# Minibinder mutations against phosphoribosylaminoimidazolesuccinocarboxamide synthase

The target is phosphoribosylaminoimidazolesuccinocarboxamide synthase from Gammaproteobacteria.

Target sequence: TEVLVKKLKTIPVECVVRNYAAGSLCRRLGVEEGKELTPPTFELFFKDDALGDPMVNESQAIALGWATAEQLAKMKELTYQVNDVLKALFEAGNMLLVDF

Starting binder: HRTRVNFPDGGYLDYDADAAEARLHVNRRVIIYRVDANGVLRIYDRADDESDDDARLIFEYDGSDRVTVTIPLDANGDDTMTITIRRRPKPNQ

The two are predicted to dock like this:
């Protein structure tokens, strides 16, 4: 498993890196779909179907005890590194990694 | 040129820019991302103790439309990667 917050306590937190504006980001912020995001964004979502998987920020995740600041910093660093690799690979084929 | 990203659990991602290939080693599986000379992305999956000859094609994308794909990273599908890809927009010179 890549570095995800996968078996901490009972808290399902999902992260998303976006290289281009799409989906809910466009609706939330009024940004045109397809706008390149420089630097890529790092977003967190609380996986709870009843709540609709709401977006949370890093300070909220820390304050609520879902992860430590150190865990989130490491997760973000590694996720950005993976993004750099996949982005470069897909661009070699004239494809854009929108998000993952 | 080669790049490796090491994960704390012992997994890693290897990238070979010259071969246009990346290999994600997680959960005793290897996920292989390949882009060929025609720009076609193919994603394969195998167990870490299998050879590449036994790898299974799980996804193929030629860049014609925007797609979202969820790649199982373990046998149960409890760990996944979901990616969104599209063709680079045609510039209006």
């Amino acid at each position: 498993t890549e570095v995800l917050v996968k078996k901490l306590k009972t808290i399902p937190v999902e992260c998303v890196v976006r290289n281009y504006a799409a989906g809910s980001l466009c609706r939330r912020l009024g940004v045109e779909e397809g706008k390149e995001l420089t630097p890529p964004t790092f977003e967190l979502f609380f996986k709870d179907d009843a709540l609709g998987d709401p977006m949370v920020n890093e300070s909220q995740a820390i304050a609520l005890g879902w992860a430590t600041a150190e865990q989130l910093a490491k997760m973000k660093e590694l996720t950005y590194q993976v993004n750099d690799v996949l982005k470069a690979l897909f661009e070699a084929g004239n494809m854009l990694l929108v998000d993952f | 040129h080669r790049t490796r990203v090491n994960f704390p659990d012992g997994g890693y991602l290897d990238y070979d820019a010259d071969a246009a290939e990346a290999r994600l080693h997680v959960n005793r599986r290897v996920i292989i991302y390949r882009v060929d000379a025609n720009g076609v992305l193919r994603i394969y999956d195998r167990a870490d103790d299998e050879s590449d000859d036994d790898a299974r094609l799980i996804f193929e994308y030629d860049g014609s439309d925007r797609v979202t794909v969820t790649i199982p990273l373990d046998a149960n599908g409890d760990d996944t990667m979901t990616i969104t890809i599209r063709r680079r927009p045609k510039p209006n010179q």

Every structure and change in binding described here is a prediction, not a measurement.

## The edge strand and its flanking loops

Under F7->M, E21->D and R88->S, the interface is predicted to become much weaker. In the parent, binder F7 rests against target V3 and V82, and E21 grazes target L89. Loop residue R88 forms a salt bridge with target E91, hydrogen-bonds to N94 and touches L96. Serine is probably too short for that bridge, but the variant cannot be placed reliably, so no single mutation can be blamed.

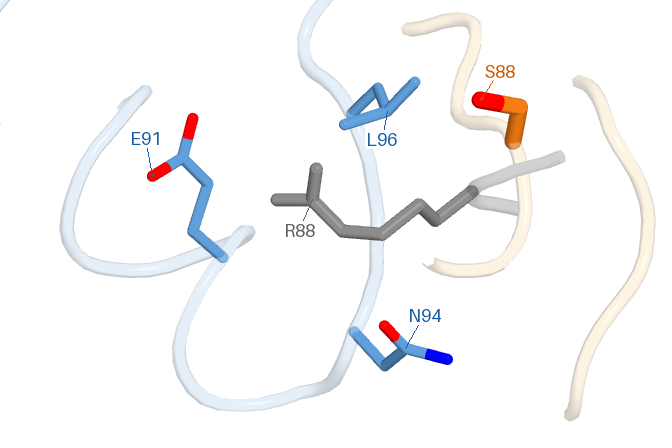
R88->S overlaid on the parent's pose near target E91, N94 and L96, with the old side chain gray, the new one orange and target residues blue. Here and below, any dashes link polar atoms that lie close in one sampled model; the description keeps to bonds found in a majority of the models.

With G39->I, R86->K and R88->K, engagement with the target likely fades sharply. The parent's G39 lies near target G93 and M95, while R86, in the binder's edge strand, pairs its backbone with target L96 and leans on V98. Both lysines preserve the charge, whereas isoleucine adds bulk where there was no side chain. Crowding is possible, though no dependable pose confirms it.

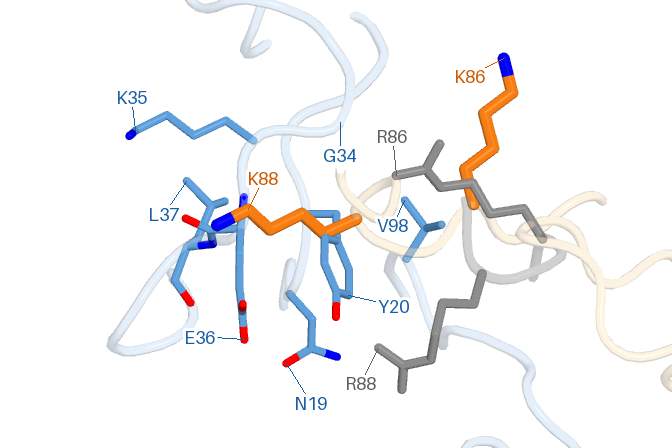
R86->K and R88->K overlaid on the parent's pose, with target residues including Y20, E36 and V98.

Introduced together, L73->A, I83->V and T84->I are a large predicted setback for binding. Binder L73 only skims target E2, but I83 meets target F90 and F100, and T84 pairs with the V98 and D99 backbone while hydrogen-bonding to D99. Valine shortens a hydrophobic side chain and isoleucine removes a hydroxyl. Either could matter, and the variant's placement is uncertain.

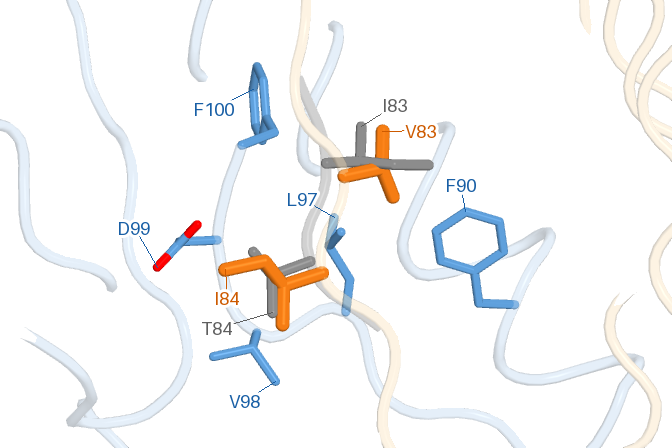
T84->I and I83->V beside target F90 and L97 to F100.

For L13->S with I85->V, affinity is estimated to be far below the parent's. Binder L13 covers V82 and V85 on the target helix, and I85 sits against target F90 and M95. No trustworthy complex emerges, plausibly because both mutations take carbon away from a greasy surface.

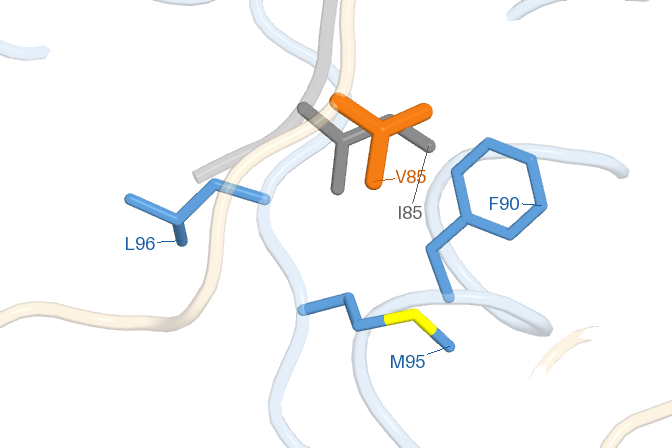
I85->V near target F90, M95 and L96.

Given M81->R, the binder is expected to bind the target more readily. Methionine, in the edge strand, only brushes target L86, whereas arginine reaches target F100. Its long, flat-tipped side chain suits an aromatic ring, which may explain the gain. This variant becomes the parent.

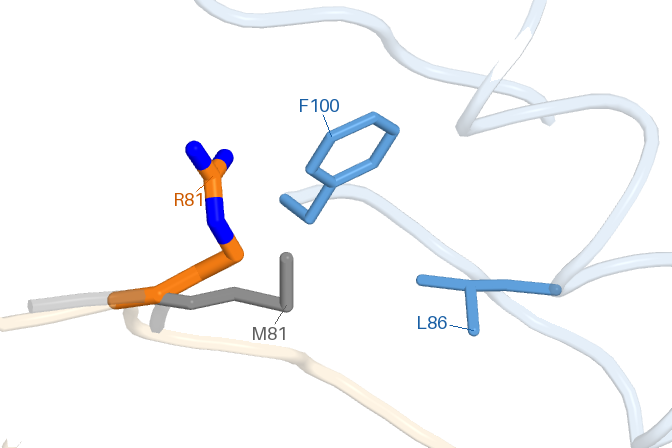
M81->R with target L86 and F100.

Under R66->F and R88->L, the modelled interface weakens. Binder position 66 trades a salt bridge with target E33 for contact with target A22. Leucine at 88 keeps the backbone bond to target N94 and contact with L96, but gives up the E91 bridge. Nearby, binder R87 gains target M95 while R86 loses V98. The new hydrophobic contacts apparently do not make up for what is lost.

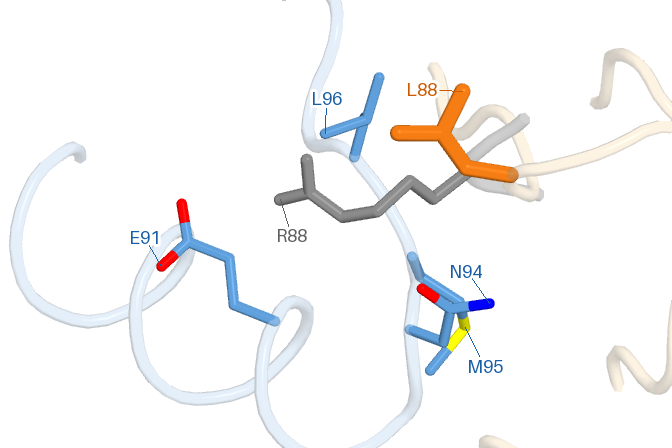
R88->L among target E91, N94, M95 and L96.

## The sheet face and strand pairing

The variant with P8->I, L13->W and T84->I likely engages the target far less. In the parent, binder P8 touches target L78, L13 lies on the same helix, and T84 hydrogen-bonds to target D99. Tryptophan may be too large for its place, and the hydroxyl at 84 is again gone. With no credible pose, these remain guesses.

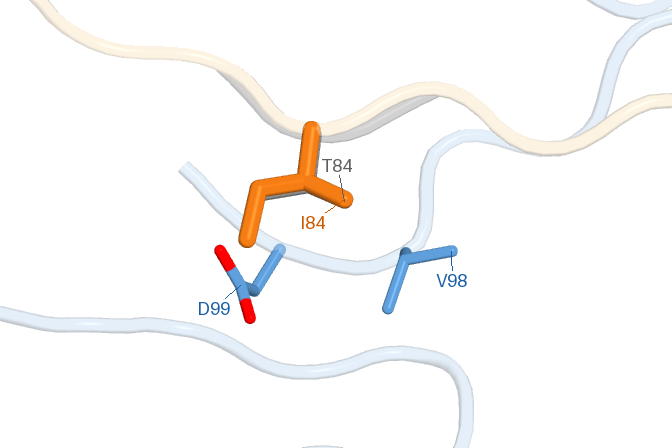
T84->I next to target V98 and D99.

Y33->D with I85->M is predicted to be a major setback. The parent's Y33 lies against target L89, and I85 against F90 and M95. Aspartate would bring a charge to a hydrophobic patch, and methionine replaces a branched, strand-favoring residue with a flexible one. The variant has no reliable placement to tell these effects apart.

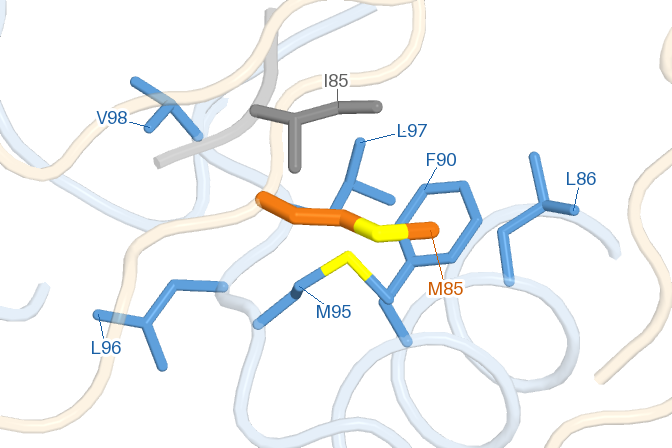
I85->M overlaid on the parent's pose, near target L86, F90 and M95 to V98.

With Y15->E, I83->T and R86->Y, estimated affinity falls far below the parent's. Binder Y15 spans target V85, A88 and L89, I83 sits loosely near target F90 and F100, and R86 lies over target L96 and V98. The binding mode becomes uncertain, perhaps because glutamate and threonine put polar groups against nonpolar surface.

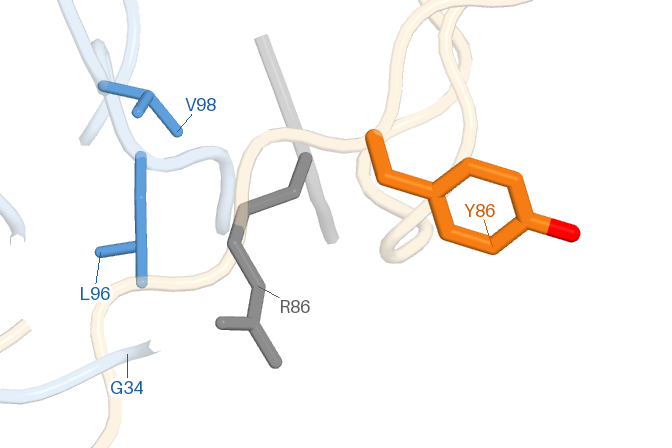
R86->Y overlaid on the parent's pose, with target G34, L96 and V98.

Carrying F7->W and R88->K, the binder is expected to bind about as before, and the parent stays. Lysine reproduces arginine's contacts with target E91, N94 and L96. Tryptophan only grazes target L78 and V82, which phenylalanine touches firmly, and binder P8 slips off L78. The larger ring seems to add nothing, and R88->K alone is unlikely to explain the earlier loss that included it.

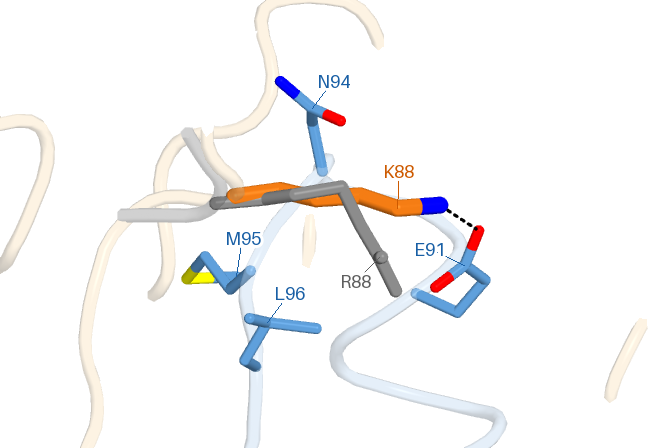
R88->K with target E91, N94, M95 and L96.

Under V26->I and T84->E, the interface is computed to be weaker. Binder position 26 has no lasting target contact in either form. Glutamate at 84 keeps the backbone pairing but replaces the hydrogen bond to target D99 with a neighboring like charge, a probable penalty. Binder R86 gains a salt bridge to target E33 but leaves L96, and binder V35 leaves target M95.

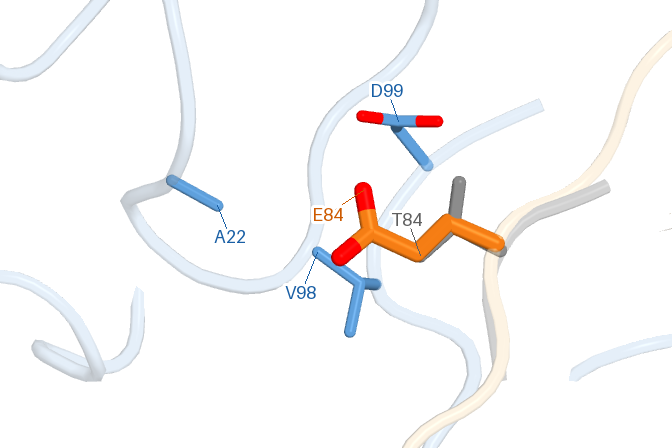
T84->E near target A22, V98 and D99.

## Around the target's helix-to-strand turn

With R66->L and R88->Q, engagement likely intensifies. Leucine only skims target E33 and V98, while glutamine keeps the backbone bond to target N94 and the contacts with N94 and L96. Binder R87 gains target M95. The salt bridges to E33 and E91 both vanish, so their loss alone seems not to explain the R66->F, R88->L result. The contacts do not settle why this pair fares better. It is carried forward.

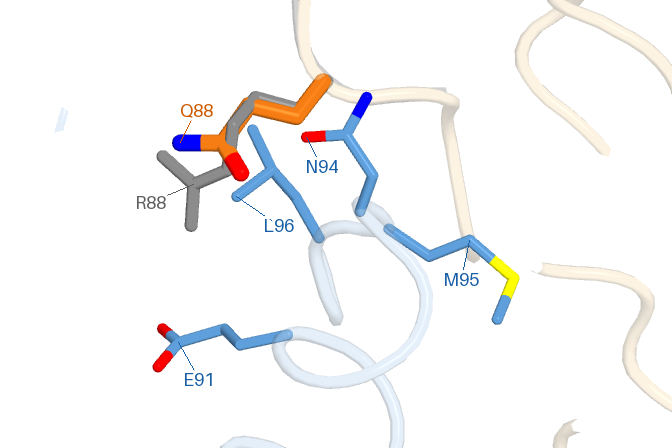
R88->Q among target E91, N94, M95 and L96.

Introduced alone, V35->I is a predicted setback. Valine, on the binder's sheet, touches target L89 and M95. Isoleucine keeps L89 but exchanges M95 for G93, and binder R87 loses both its M95 contact and its hydrogen bond to the target G93 backbone. In this parent, the extra carbon appears to disturb the fit around M95.

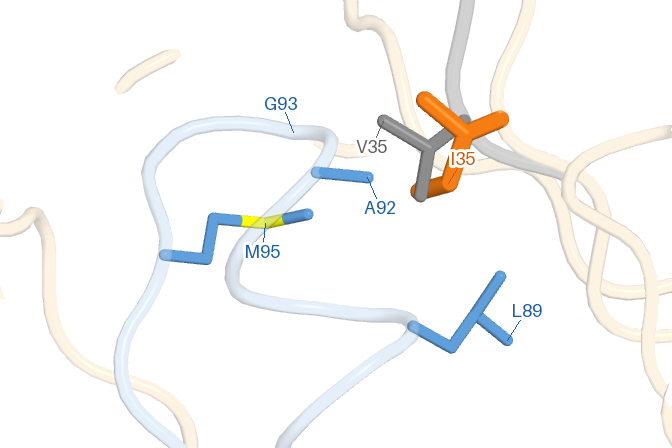
V35->I with target L89, A92, G93 and M95.

For E21->F, T84->K and R86->L, affinity is estimated to be far lower than the parent's. Binder position 21 still only grazes target L89. Lysine at 84 replaces the hydrogen bond to target D99 with a salt bridge, and leucine at 86 keeps target L96 but loses V98. Binder Y33, R81 and I83 gain target L86, E14 and F90 respectively, yet binder V35 and R87 both leave M95. The added contacts seem not to repay the losses along the target strand.

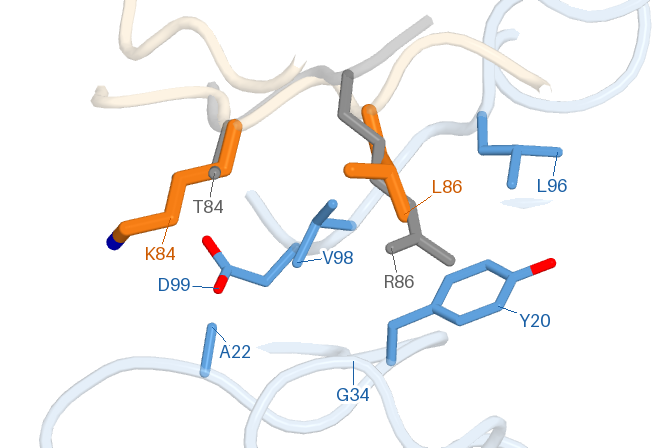
T84->K and R86->L with target residues including L96, V98 and D99.

Given L41->F and R87->Y, the binder is expected to bind much less readily. The parent's L41 nestles against target F90 and M95, while R87 touches N94 and M95 and hydrogen-bonds to the G93 backbone. Two aromatic rings may overcrowd this region, though the variant yields no dependable pose.

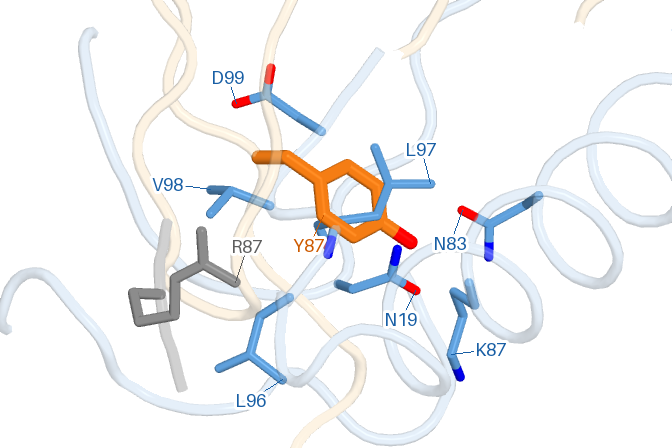
R87->Y overlaid on the parent's pose, with target residues including K87, L96 and L97.

## The target helix and its neighboring strand

Under Y15->L and L66->P, the predicted interface becomes weaker. Leucine at binder position 15 keeps target V85 and L89 but no longer reaches A88, and proline at 66 gives up the light contact with target E33 and V98. A ring may cover the helix better, and proline may constrain the loop, but the effects are not separated.

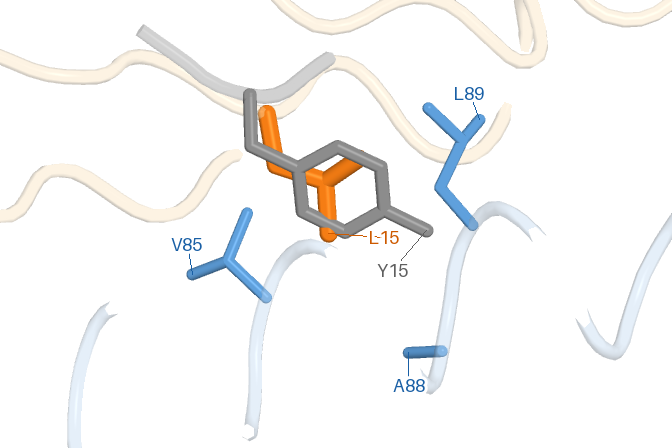
Y15->L against target V85, A88 and L89.

The variant with I83->L and Q88->R likely engages the target more strongly. Isoleucine at 83 only brushes its target neighbors, whereas leucine settles against F100. Arginine restores the salt bridge with target E91, and binder L66 closes onto target V98. Tighter packing, the charge pair or both may contribute. The variant becomes the parent.

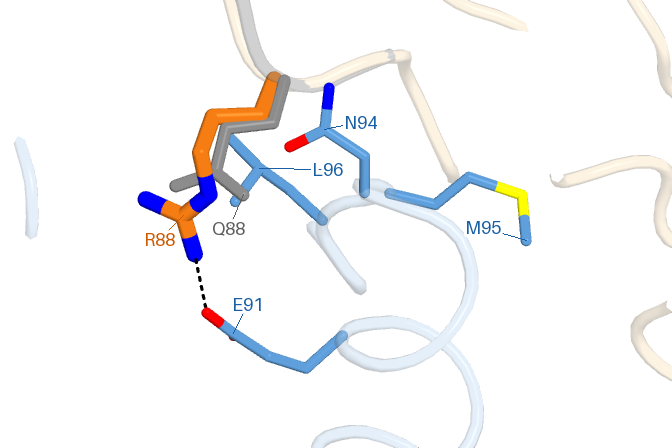
Q88->R with target E91, N94, M95 and L96.

Together, Y15->H, V35->I and D45->S are a predicted improvement and are kept. Histidine retains target V85, A88 and L89, and binder position 45 has no stable target contact. This time I35 keeps target L89 and M95 while adding F90, A92 and G93. Binder L83 shifts from target F100 to F90, I85 gains L97, T84 sits closer to D99, and R88 loses its E91 bridge. Since V35->I alone was a setback in an earlier parent, its fit appears to depend on the surrounding residues.

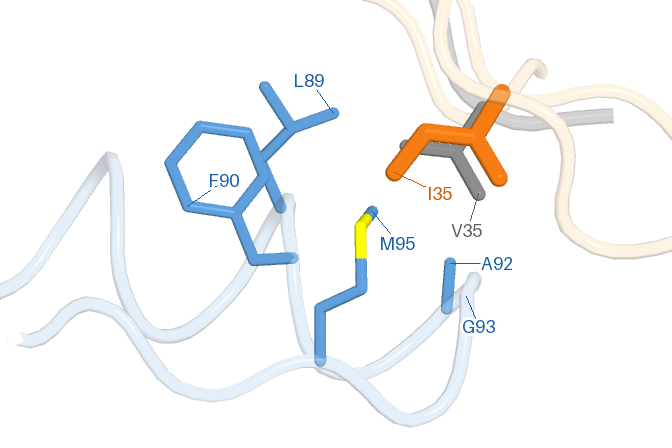
V35->I among target L89, F90, A92, G93 and M95.

With A22->T, estimated affinity is lower than the parent's. The binder's alanine grazes target L89, and threonine adds only glancing contact with target V85 and L86. Binder L83 regains target F100, but H15 loses A88, I35 loses A92, and T84 no longer presses against D99. The larger side chain may nudge the sheet out of its close fit.

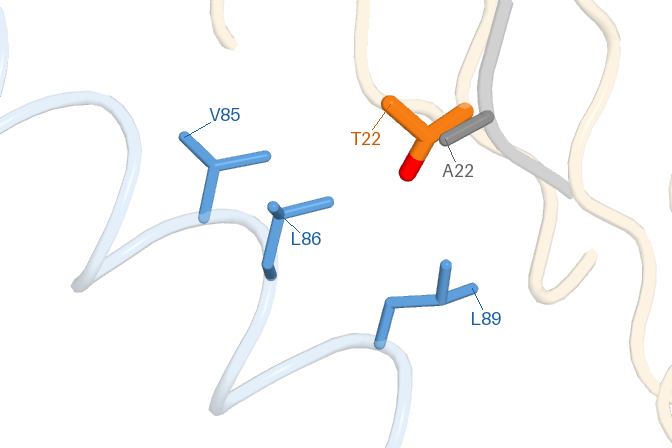
A22->T near target V85, L86 and L89.

## What the target wants

The best design carries Y15->H, V35->I, D45->S, R66->L, M81->R and I83->L, with arginine back at 88, and is predicted to bind far better than the start.

Final binder: HRTRVNFPDGGYLDHDADAAEARLHVNRRVIIYRIDANGVLRIYSRADDESDDDARLIFEYDGSDLVTVTIPLDANGDDTRTLTIRRRPKPNQ

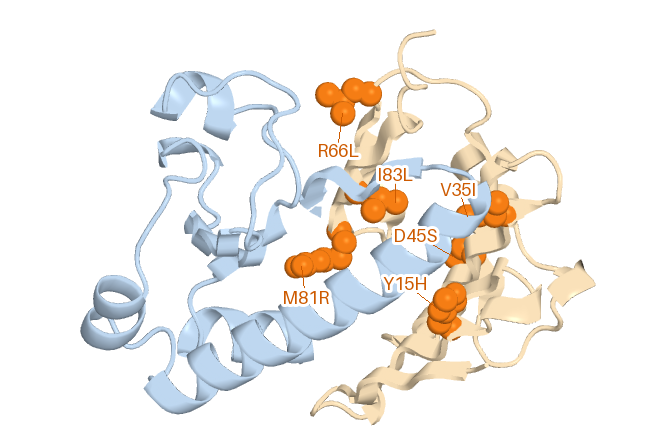
The final complex, with the target pale blue, the binder pale orange and side chains that differ from the start as orange spheres.

The predictions favor an edge strand whose backbone, at binder positions 84, 86 and 88, pairs with the target between N94 and D99. Threonine suits 84, where it hydrogen-bonds to target D99. Arginine suits 86, over target L96, and 87, by G93 and M95. It also suits 81, which in the final design bonds to the target C15 backbone. Position 88 accommodates arginine, lysine or glutamine, and the salt bridges to target E91 and E33 appear dispensable.

They also favor closely fitted hydrophobic side chains. Binder I35, L41 and Y61 surround target M95, L83 and I85 meet F90 and L97, and L66 touches V98. Along the target helix, binder F7, L13 and Y33 cover V82 to L89, helped by a ring at 15 that reaches A88. Alanine is preferred to threonine at binder position 22.

The changes to avoid, mostly inferred from combined mutations, are shrinking or charging these hydrophobic positions, crowding them with larger rings, replacing binder T84, and loosening the contacts around target M95.